# Substitutions in a minibinder against an ankyrin repeat protein

The target is an ankyrin repeat domain-containing protein from Actinomycetes, possibly a single domain of it. Its site is a largely helical surface, rich in aspartate and glutamate.

Target sequence: MTDFDLSALRERAESGDETALDELIQLAVELGDMDELRRLADGGSADATDELIQLAGELGDMQELRRLADGGSSDAADQLIELATERDDLDELRRLADLGNITAAEQLAELTAE

Starting binder, 70 residues: QTEKIERLERELEELLAALAAIEAAMAAVKASGKLSRKAKRKIVRQLQKERIPVKLRIIVVQRRLKRARQ

A model of the two together, with the target as the first chain:
């Protein structure tokens, strides 16, 4: 895909072409293009939001996952808990537990049990 | 103490088998010639959601084993 082809795809997606949007999302996933997925998610694409969460989890991008979780995404919160647990990030688990996340509270309790 | 360790070891084996099965299912979906690209993404996302509690439990059991074996 050349820059010209990508630009044309974006123009079609912006004009409401759902097939173009699906192709743009698929390409961003294949390329690992977080910026493109974020742009599409901020523009209102639920599919792009789901893919952004997934890619952030795969890349271990705690900052992106925290942003999405704080914005209300339960899926991003789950990914964040997984990464925090793997990394023994008790501060992150405590923060999520204090906000009412039951899974984070359970993980914190298990990781701090002696 | 030995009984606790044996119980945890059996649970870990079961969890690791479950993890491997989920990962194999994801690989099979990605390799499918029958599914659209969008359908593949949707199914893989669901399997990834199912994988999270398994991975979290594995970490807990591994830590409990480490403590029990000290």
């Amino acid at each position: 895909m050349t820059d010209f082809d990508l630009s044309a795809l974006r123009e079609r997606a912006e004009s409401g072409d759902e097939t173009a949007l699906d192709e743009l999302i698929q390409l961003a996933v294949e390329l690992g293009d977080m910026d493109e997925l974020r742009r599409l998610a901020d523009g209102g694409s639920a599919d792009a939001t789901d893919e952004l969460i997934q890619l952030a989890g795969e890349l271990g991008d705690m900052q992106e996952l925290r942003r999405l979780a704080d914005g209300g995404s339960s899926d991003a919160a789950d990914q964040l808990i997984e990464l925090a647990t793997e990394r023994d990030d008790l501060d992150e688990l405590r923060r999520l537990a204090d906000l009412g996340n039951i899974t984070a509270a359970e993980q914190l309790a298990e990781l701090t049990a002696e | 103490q030995t009984e606790k360790i044996e119980r945890l070891e059996r649970e870990l084996e079961e969890l690791l088998a479950a993890l491997a099965a989920i990962e194999a299912a994801m690989a099979a979906v990605k390799a499918s010639g029958k599914l659209s690209r969008k359908a593949k993404r949707k199914i893989v996302r669901q399997l990834q959601k199912e994988r999270i509690p398994v991975k979290l439990r594995i970490i807990v059991v591994q830590r409990r084993l480490k403590r029990a074996r000290q």

All structures here are predicted, and each outcome comes from comparing computed interfaces, with nothing measured.

The binder lays its second helix along the site, from its R37 near target E23 to its R67 near target E114. Each candidate is made from the baseline, the best design so far, and compared with it. Substitutions are always in the binder and carry forward only when they improve on the baseline.

## 1. L56Q

What follows when glutamine replaces L56?

L56Q is expected to reduce affinity. The leucine nestles among target I81, E82, T85 and Q107, whereas glutamine only grazes I81, T103 and Q107. Binder I52 also loses contact with target E82. A polar amide probably suits the carbon surfaces of this patch less well than leucine does.

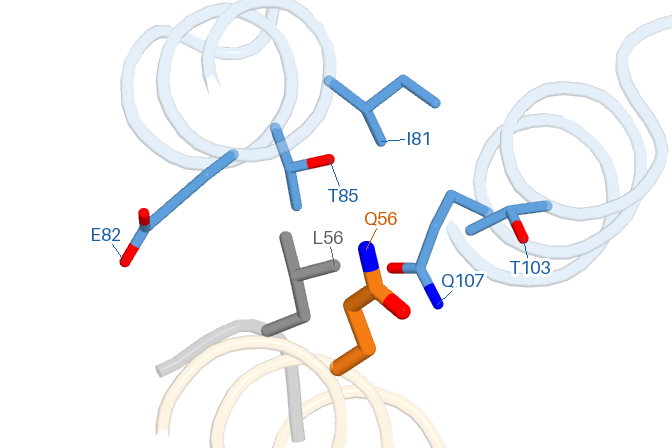
L56Q with target I81, E82, T85, T103 and Q107, showing the old side chain in gray, the new in orange and target residues in blue. Each close-up shows one of several predicted models, with close polar atoms joined by dashes; the discussion ignores those that don't recur across predictions.

## 2. K55E

How does reversing the charge at position 55 play out?

A large reduction in affinity is expected from K55E. The lysine forms salt bridges with target E82 and E86, and with glutamate the binder cannot be placed reliably. Repulsion between neighboring carboxylates is the likely cause.

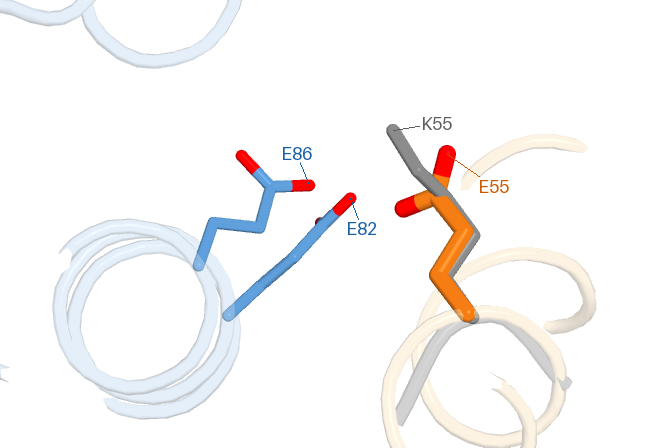
K55E overlaid on the baseline pose, beside target E82 and E86.

## 3. R41T, I52R and K55I

What do R41T, I52R and K55I do together?

They are expected to reduce affinity. R41 has a hydrogen bond to target Q26 and a salt bridge to E51; threonine gives these up, touching target D50 and hydrogen-bonding to E51. I52 lies against target D78, Q79 and E82, but arginine keeps only D78. I55 touches target E82 without the lysine's salt bridges. The binder shifts, and no single substitution can be blamed.

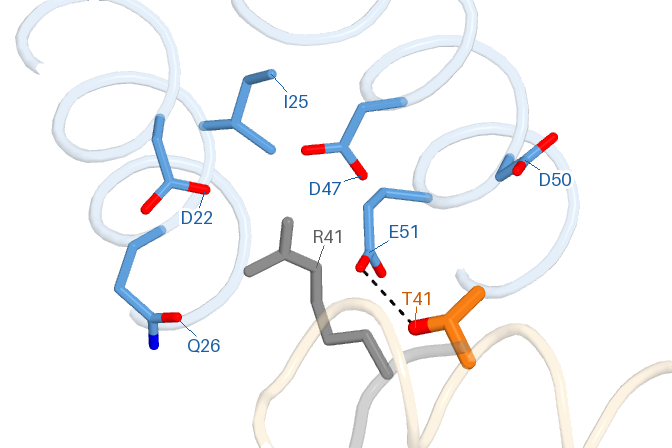
R41T with target D22, I25, Q26, D47, D50 and E51.

## 4. K49D, L56K and R67A

How does the binder fare with K49D, L56K and R67A?

Predicted affinity falls sharply, and no dependable placement emerges. The candidate removes K49's salt bridge to target D75, the leucine beside target I81, and R67's hydrogen bond to the backbone of target A113. An acid facing an acid, or a charge in the leucine's place, could each be costly.

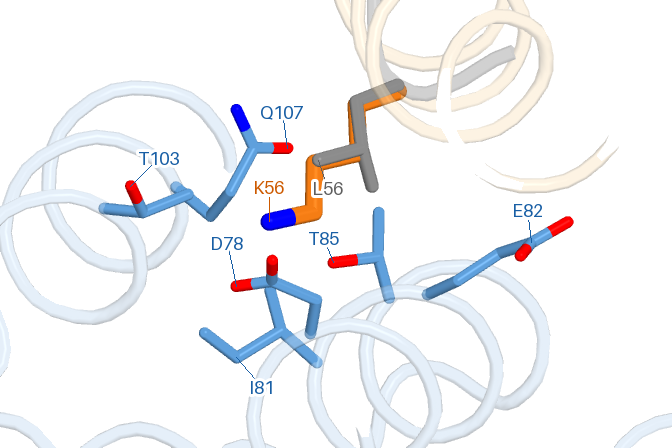
L56K overlaid on the baseline pose, with target D78, I81, E82, T85, T103 and Q107.

## 5. V60E

What is the effect of glutamate in place of V60?

V60E is expected to reduce affinity greatly. Valine rests against target E110, so the substitution would bring like charges together. That may explain why the binder's position becomes uncertain.

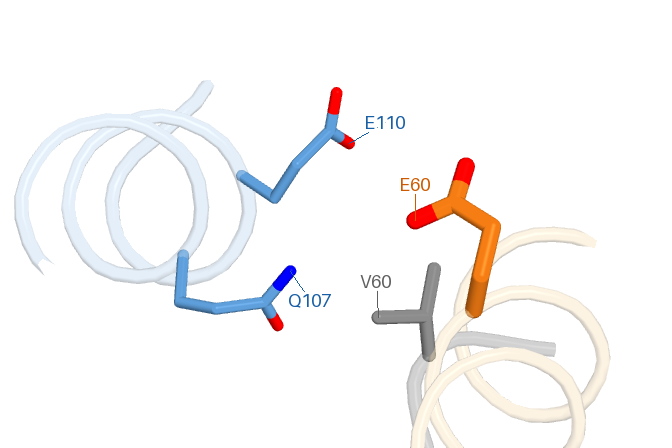
V60E with target Q107 and E110.

## 6. K55V, R64K and R67K

Where do K55V, R64K and R67K leave the design?

Expected affinity drops steeply, with no trustworthy arrangement of the complex. Valine cannot reproduce K55's salt bridges to target E82 and E86. The new lysines preserve charge, but may not reach as R64 does to target E110 and R67 to target A113. This candidate cannot separate these effects.

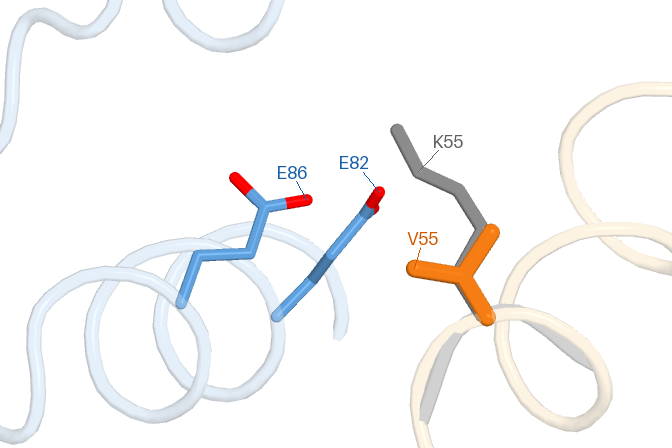
K55V superimposed on the baseline pose, near target E82 and E86.

## 7. R63Y

What happens when tyrosine takes the place of R63?

R63Y is expected to lower affinity. Arginine pairs with target D88 and leans on L111, while tyrosine merely brushes target A113. Binder R67 also stops resting against that alanine. Leaving target D88 without a positive partner plausibly accounts for the loss.

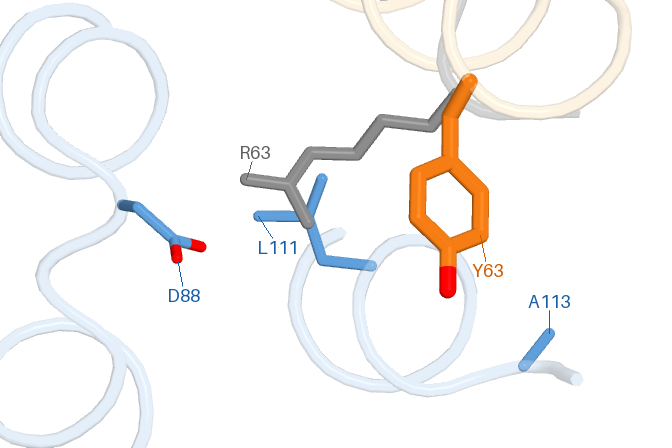
R63Y with target D88, L111 and A113.

## 8. K55V

What does K55V do by itself?

It is expected to reduce affinity severely. With the salt bridges to target E82 and E86 removed, the binder has no convincing placement, so this substitution could suffice to explain candidate 6. Since neutral valine fares badly just as glutamate does, the lysine's positive charge appears to matter.

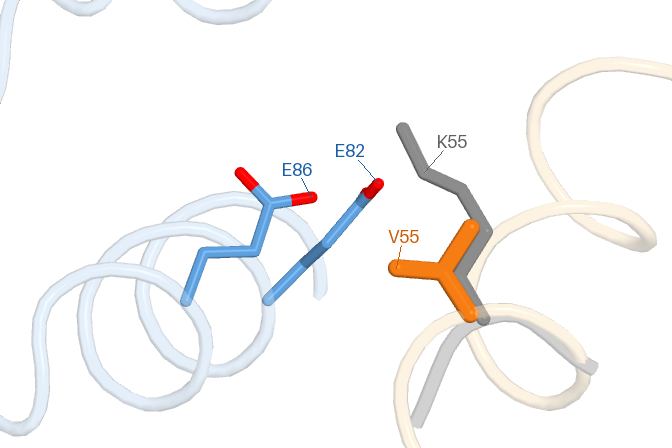
K55V alone, overlaid on the baseline pose with target E82 and E86.

## 9. K49Q

How does the design respond to a neutral amide at position 49?

Reduced affinity is expected for K49Q. The salt bridge to target D75 disappears, and the binder sits differently, its glutamine just reaching target Q63. The original charge pair may help hold the helix in register.

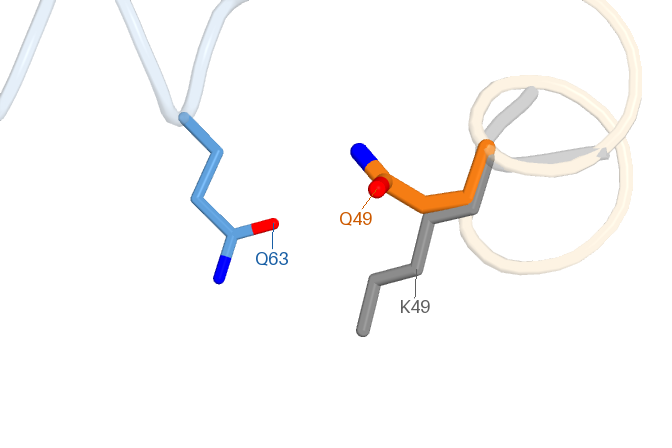
K49Q near target Q63, with the old binder laid onto the new pose.

## 10. Q48S, I52K and L56S

What comes of combining Q48S, I52K and L56S?

The combination is expected to reduce affinity greatly. K52 forms a salt bridge with target E82 in place of isoleucine's broader contact, but neither serine holds on to the target. Q48's hydrogen bond to target Q54 and L56's fit beside target I81 are gone, and binder R63 and R67 lose packing too. The added charge pair apparently cannot make up for this.

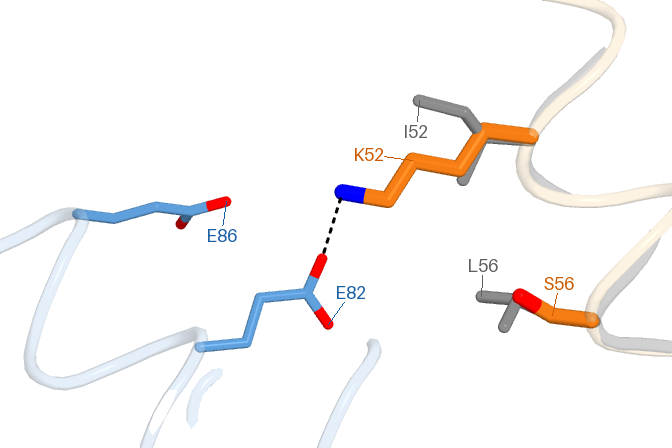
I52K and L56S with target E82 and E86, the old binder laid onto the new pose.

## 11. I59K

What results from exchanging I59 for lysine?

I59K is expected to enhance affinity greatly, and this candidate becomes the baseline. Lysine keeps isoleucine's contact with target T85 and adds a salt bridge to D88. Its carbon chain seems to supply the packing while its charged tip reaches the acid.

Elsewhere, binder L56 gains a backbone hydrogen bond to target Q107, binder R57 pairs with target E110, and binder V60 meets target L111. Binder R67 loses its packing against target A113 and E114.

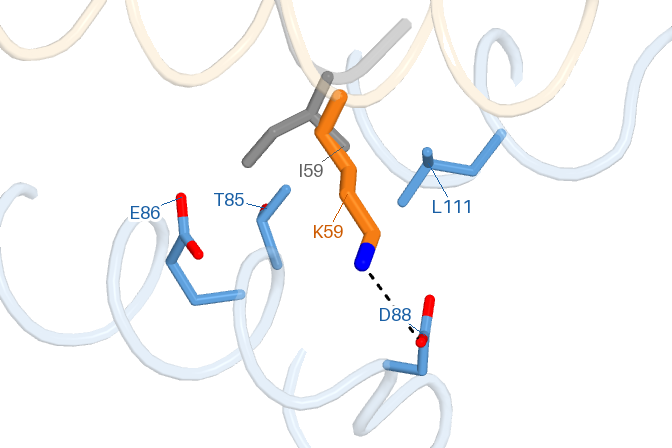
I59K with target T85, E86, D88 and L111.

## 12. L56H

With K59 in place, how does histidine do at position 56?

L56H brings a large loss of predicted affinity. Leucine fits among target I81, E82, T85 and Q107, whereas the variant cannot be positioned with confidence. A rigid, polar ring probably matches this patch poorly.

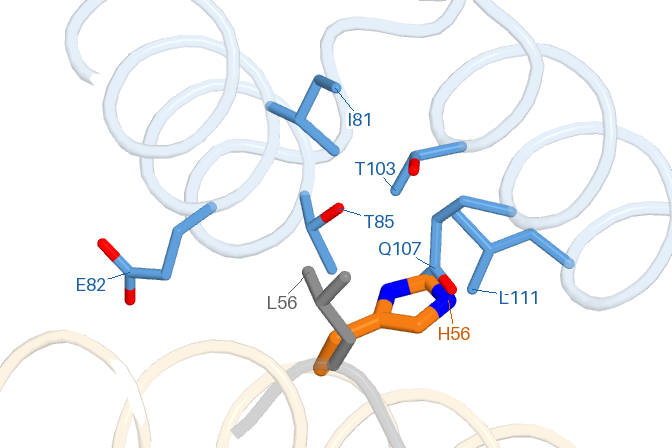
L56H overlaid on the baseline pose, with target I81, E82, T85, T103, Q107 and L111.

## 13. R37K, R41A and I52A

What is the joint effect of R37K, R41A and I52A?

Affinity is expected to fall a long way. In the baseline, R37 pairs with target E23 and E30, and R41 with target D47 and E51; neither replacement keeps a lasting contact. A52 only skims target E82, where isoleucine lies against both D78 and E82. The binder changes pose, and each substitution's share is unknown.

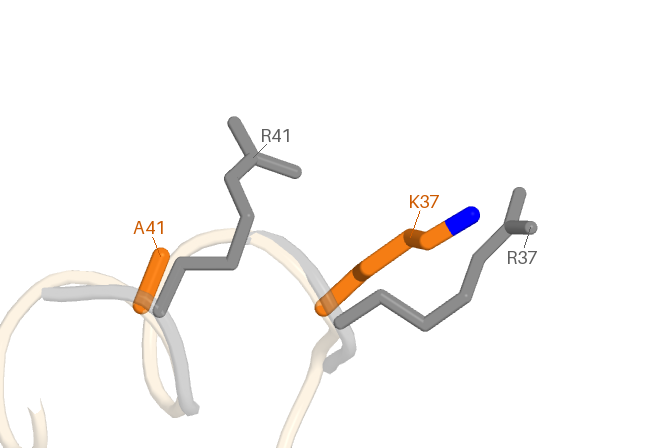
R41A and R37K, with the old binder laid onto the new pose and no target residue close enough to draw.

## 14. R63H

How does histidine compare with arginine at position 63?

R63H is expected to leave affinity about the same, so the baseline stands. Histidine loses the salt bridge to target D88 but still touches target L111 and hydrogen-bonds to its backbone. Binder K59 now also pairs with target D88, which may make the arginine more dispensable than in candidate 7, although the replacements differ too.

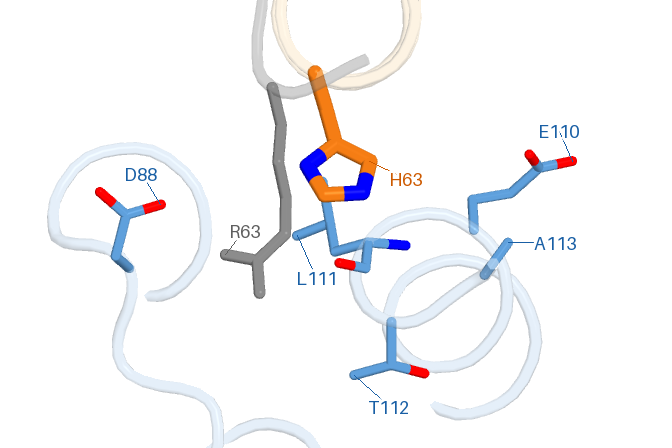
R63H with target D88, E110, L111, T112 and A113.

## 15. R37M, R41Y and L56S

How do R37M, R41Y and L56S affect the design?

They are expected to reduce affinity sharply. M37 and Y41 find no stable partners, giving up the arginines' salt bridges to target E23, E30, D47 and E51. In an altered pose, S56 hydrogen-bonds to target Q79 instead of filling the leucine's patch. Both lost charge and lost packing may contribute.

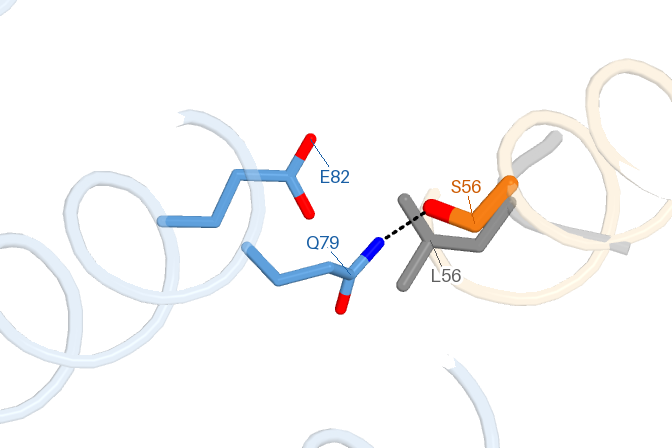
L56S with target Q79 and E82, the old binder laid onto the new pose.

## 16. K55Y, V60L and R67N

What follows from K55Y, V60L and R67N?

Much lower affinity is predicted, and the binding geometry is unresolved. Tyrosine cannot keep K55's salt bridge to target E82, leucine adds bulk where V60 meets target E110 and L111, and asparagine may fall short of target A113. Earlier results make position 55 a suspect, without isolating it here.

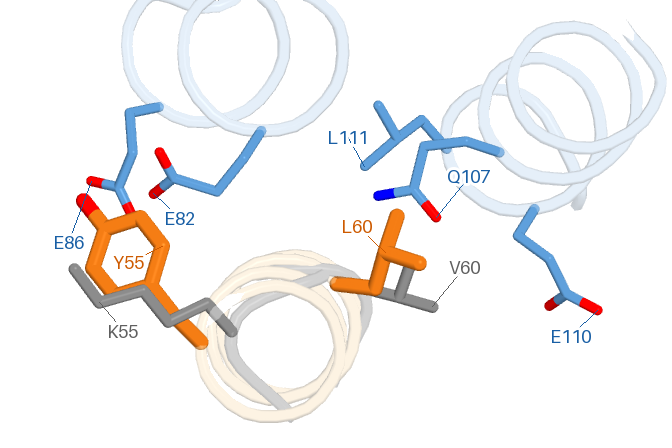
K55Y and V60L overlaid on the baseline pose, with target E82, E86, Q107, E110 and L111.

## 17. R45K, Q48N and R63F

How does a candidate carrying R45K, Q48N and R63F fare?

The set is expected to enhance affinity, and all three substitutions enter the baseline. K45 bridges target D50 and D75, where arginine bridges D47 and D50. N48 stays against target Q54 and adds a hydrogen bond to Q79. F63 rests on target L111, a natural hydrophobic match, though the arginine's polar bonds are lost.

Binder K38 now pairs with target D47, and binder R37 trades target E30 for D22. The gain may reflect this redistribution of partners, and cannot be assigned to one substitution.

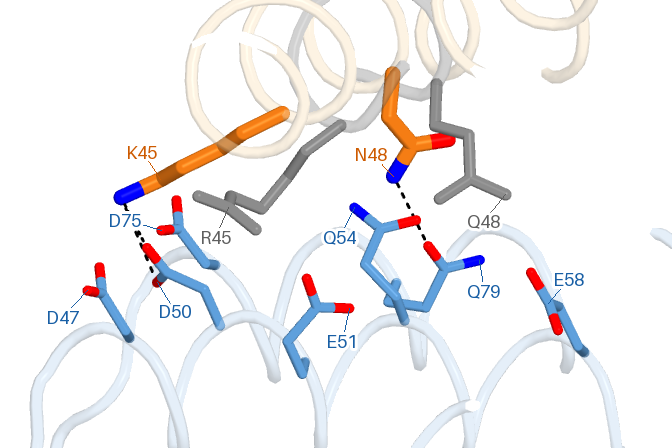
R45K and Q48N with target D47, D50, E51, Q54, E58, D75 and Q79.

## 18. E13A, I22L and R37N

What is the outcome of E13A, I22L and R37N?

Expected affinity is essentially unchanged, and the substitutions are not kept. Binder positions 13 and 22, on the first helix, make no persistent target contact before or after. N37 still touches target Q26 but loses the salt bridge to D22, while binder R41 regains a hydrogen bond to target Q26. Charge at position 37 seems dispensable in this setting.

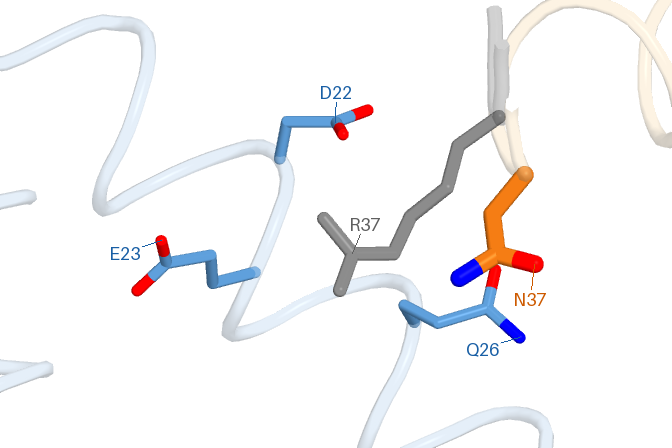
R37N with target D22, E23 and Q26.

## 19. K30L, L56V and V60G

What do K30L, L56V and V60G produce together?

A large reduction in affinity is expected. L30 loses the lysine's salt bridge to target E58. V56 retains target Q107 but no longer reaches I81, E82 or T85, and G60 makes only glancing contact with target E110 and L111. Smaller side chains probably leave gaps, though their cost cannot be separated from that of the lost charge.

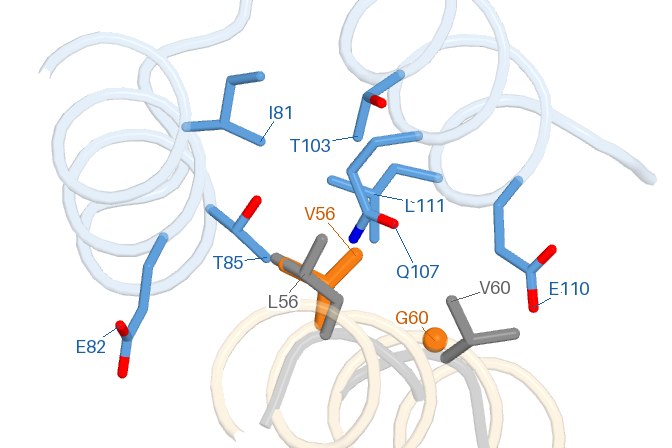
L56V and V60G with target I81, E82, T85, T103, Q107, E110 and L111.

## What this target wants from a binder

The best design overall is candidate 17, carrying R45K, Q48N, I59K and R63F. Its modelled interface is confident, and its expected affinity is far above that of the start.

Final sequence: QTEKIERLERELEELLAALAAIEAAMAAVKASGKLSRKAKRKIVKQLNKERIPVKLRIKVVQFRLKRARQ

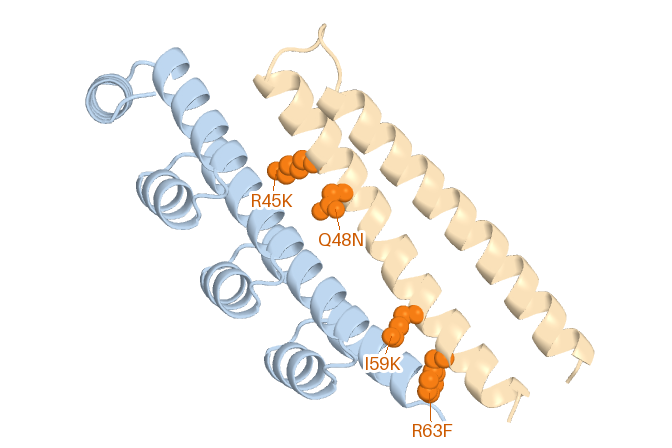
The final complex, with the target pale blue, the binder pale orange and side chains that differ from the start as orange spheres.

The predictions favor a helix that sets long, positive side chains along the target's acids. The clearest cases are binder K49 facing target D75, binder K55 facing target E82, and binder K59 lying on target T85 while reaching D88. Binder K30, K38, R41, K45 and R64 extend the pattern, though none is tested alone.

Between the charges, the predictions favor aliphatic side chains: leucine at 56 beside target I81, valine at 60 against target E110 and, less certainly, isoleucine at 52. Asparagine at 48 and phenylalanine at 63 belong to a favorable combination, and positions 37 and 63 tolerate some change in designs containing K59.

They disfavor acids at 55 and 60, removal of the charge at 49 or 55, and polar replacements at 56. Combinations that shrink the side chains at 52, 56 or 60 also fare poorly.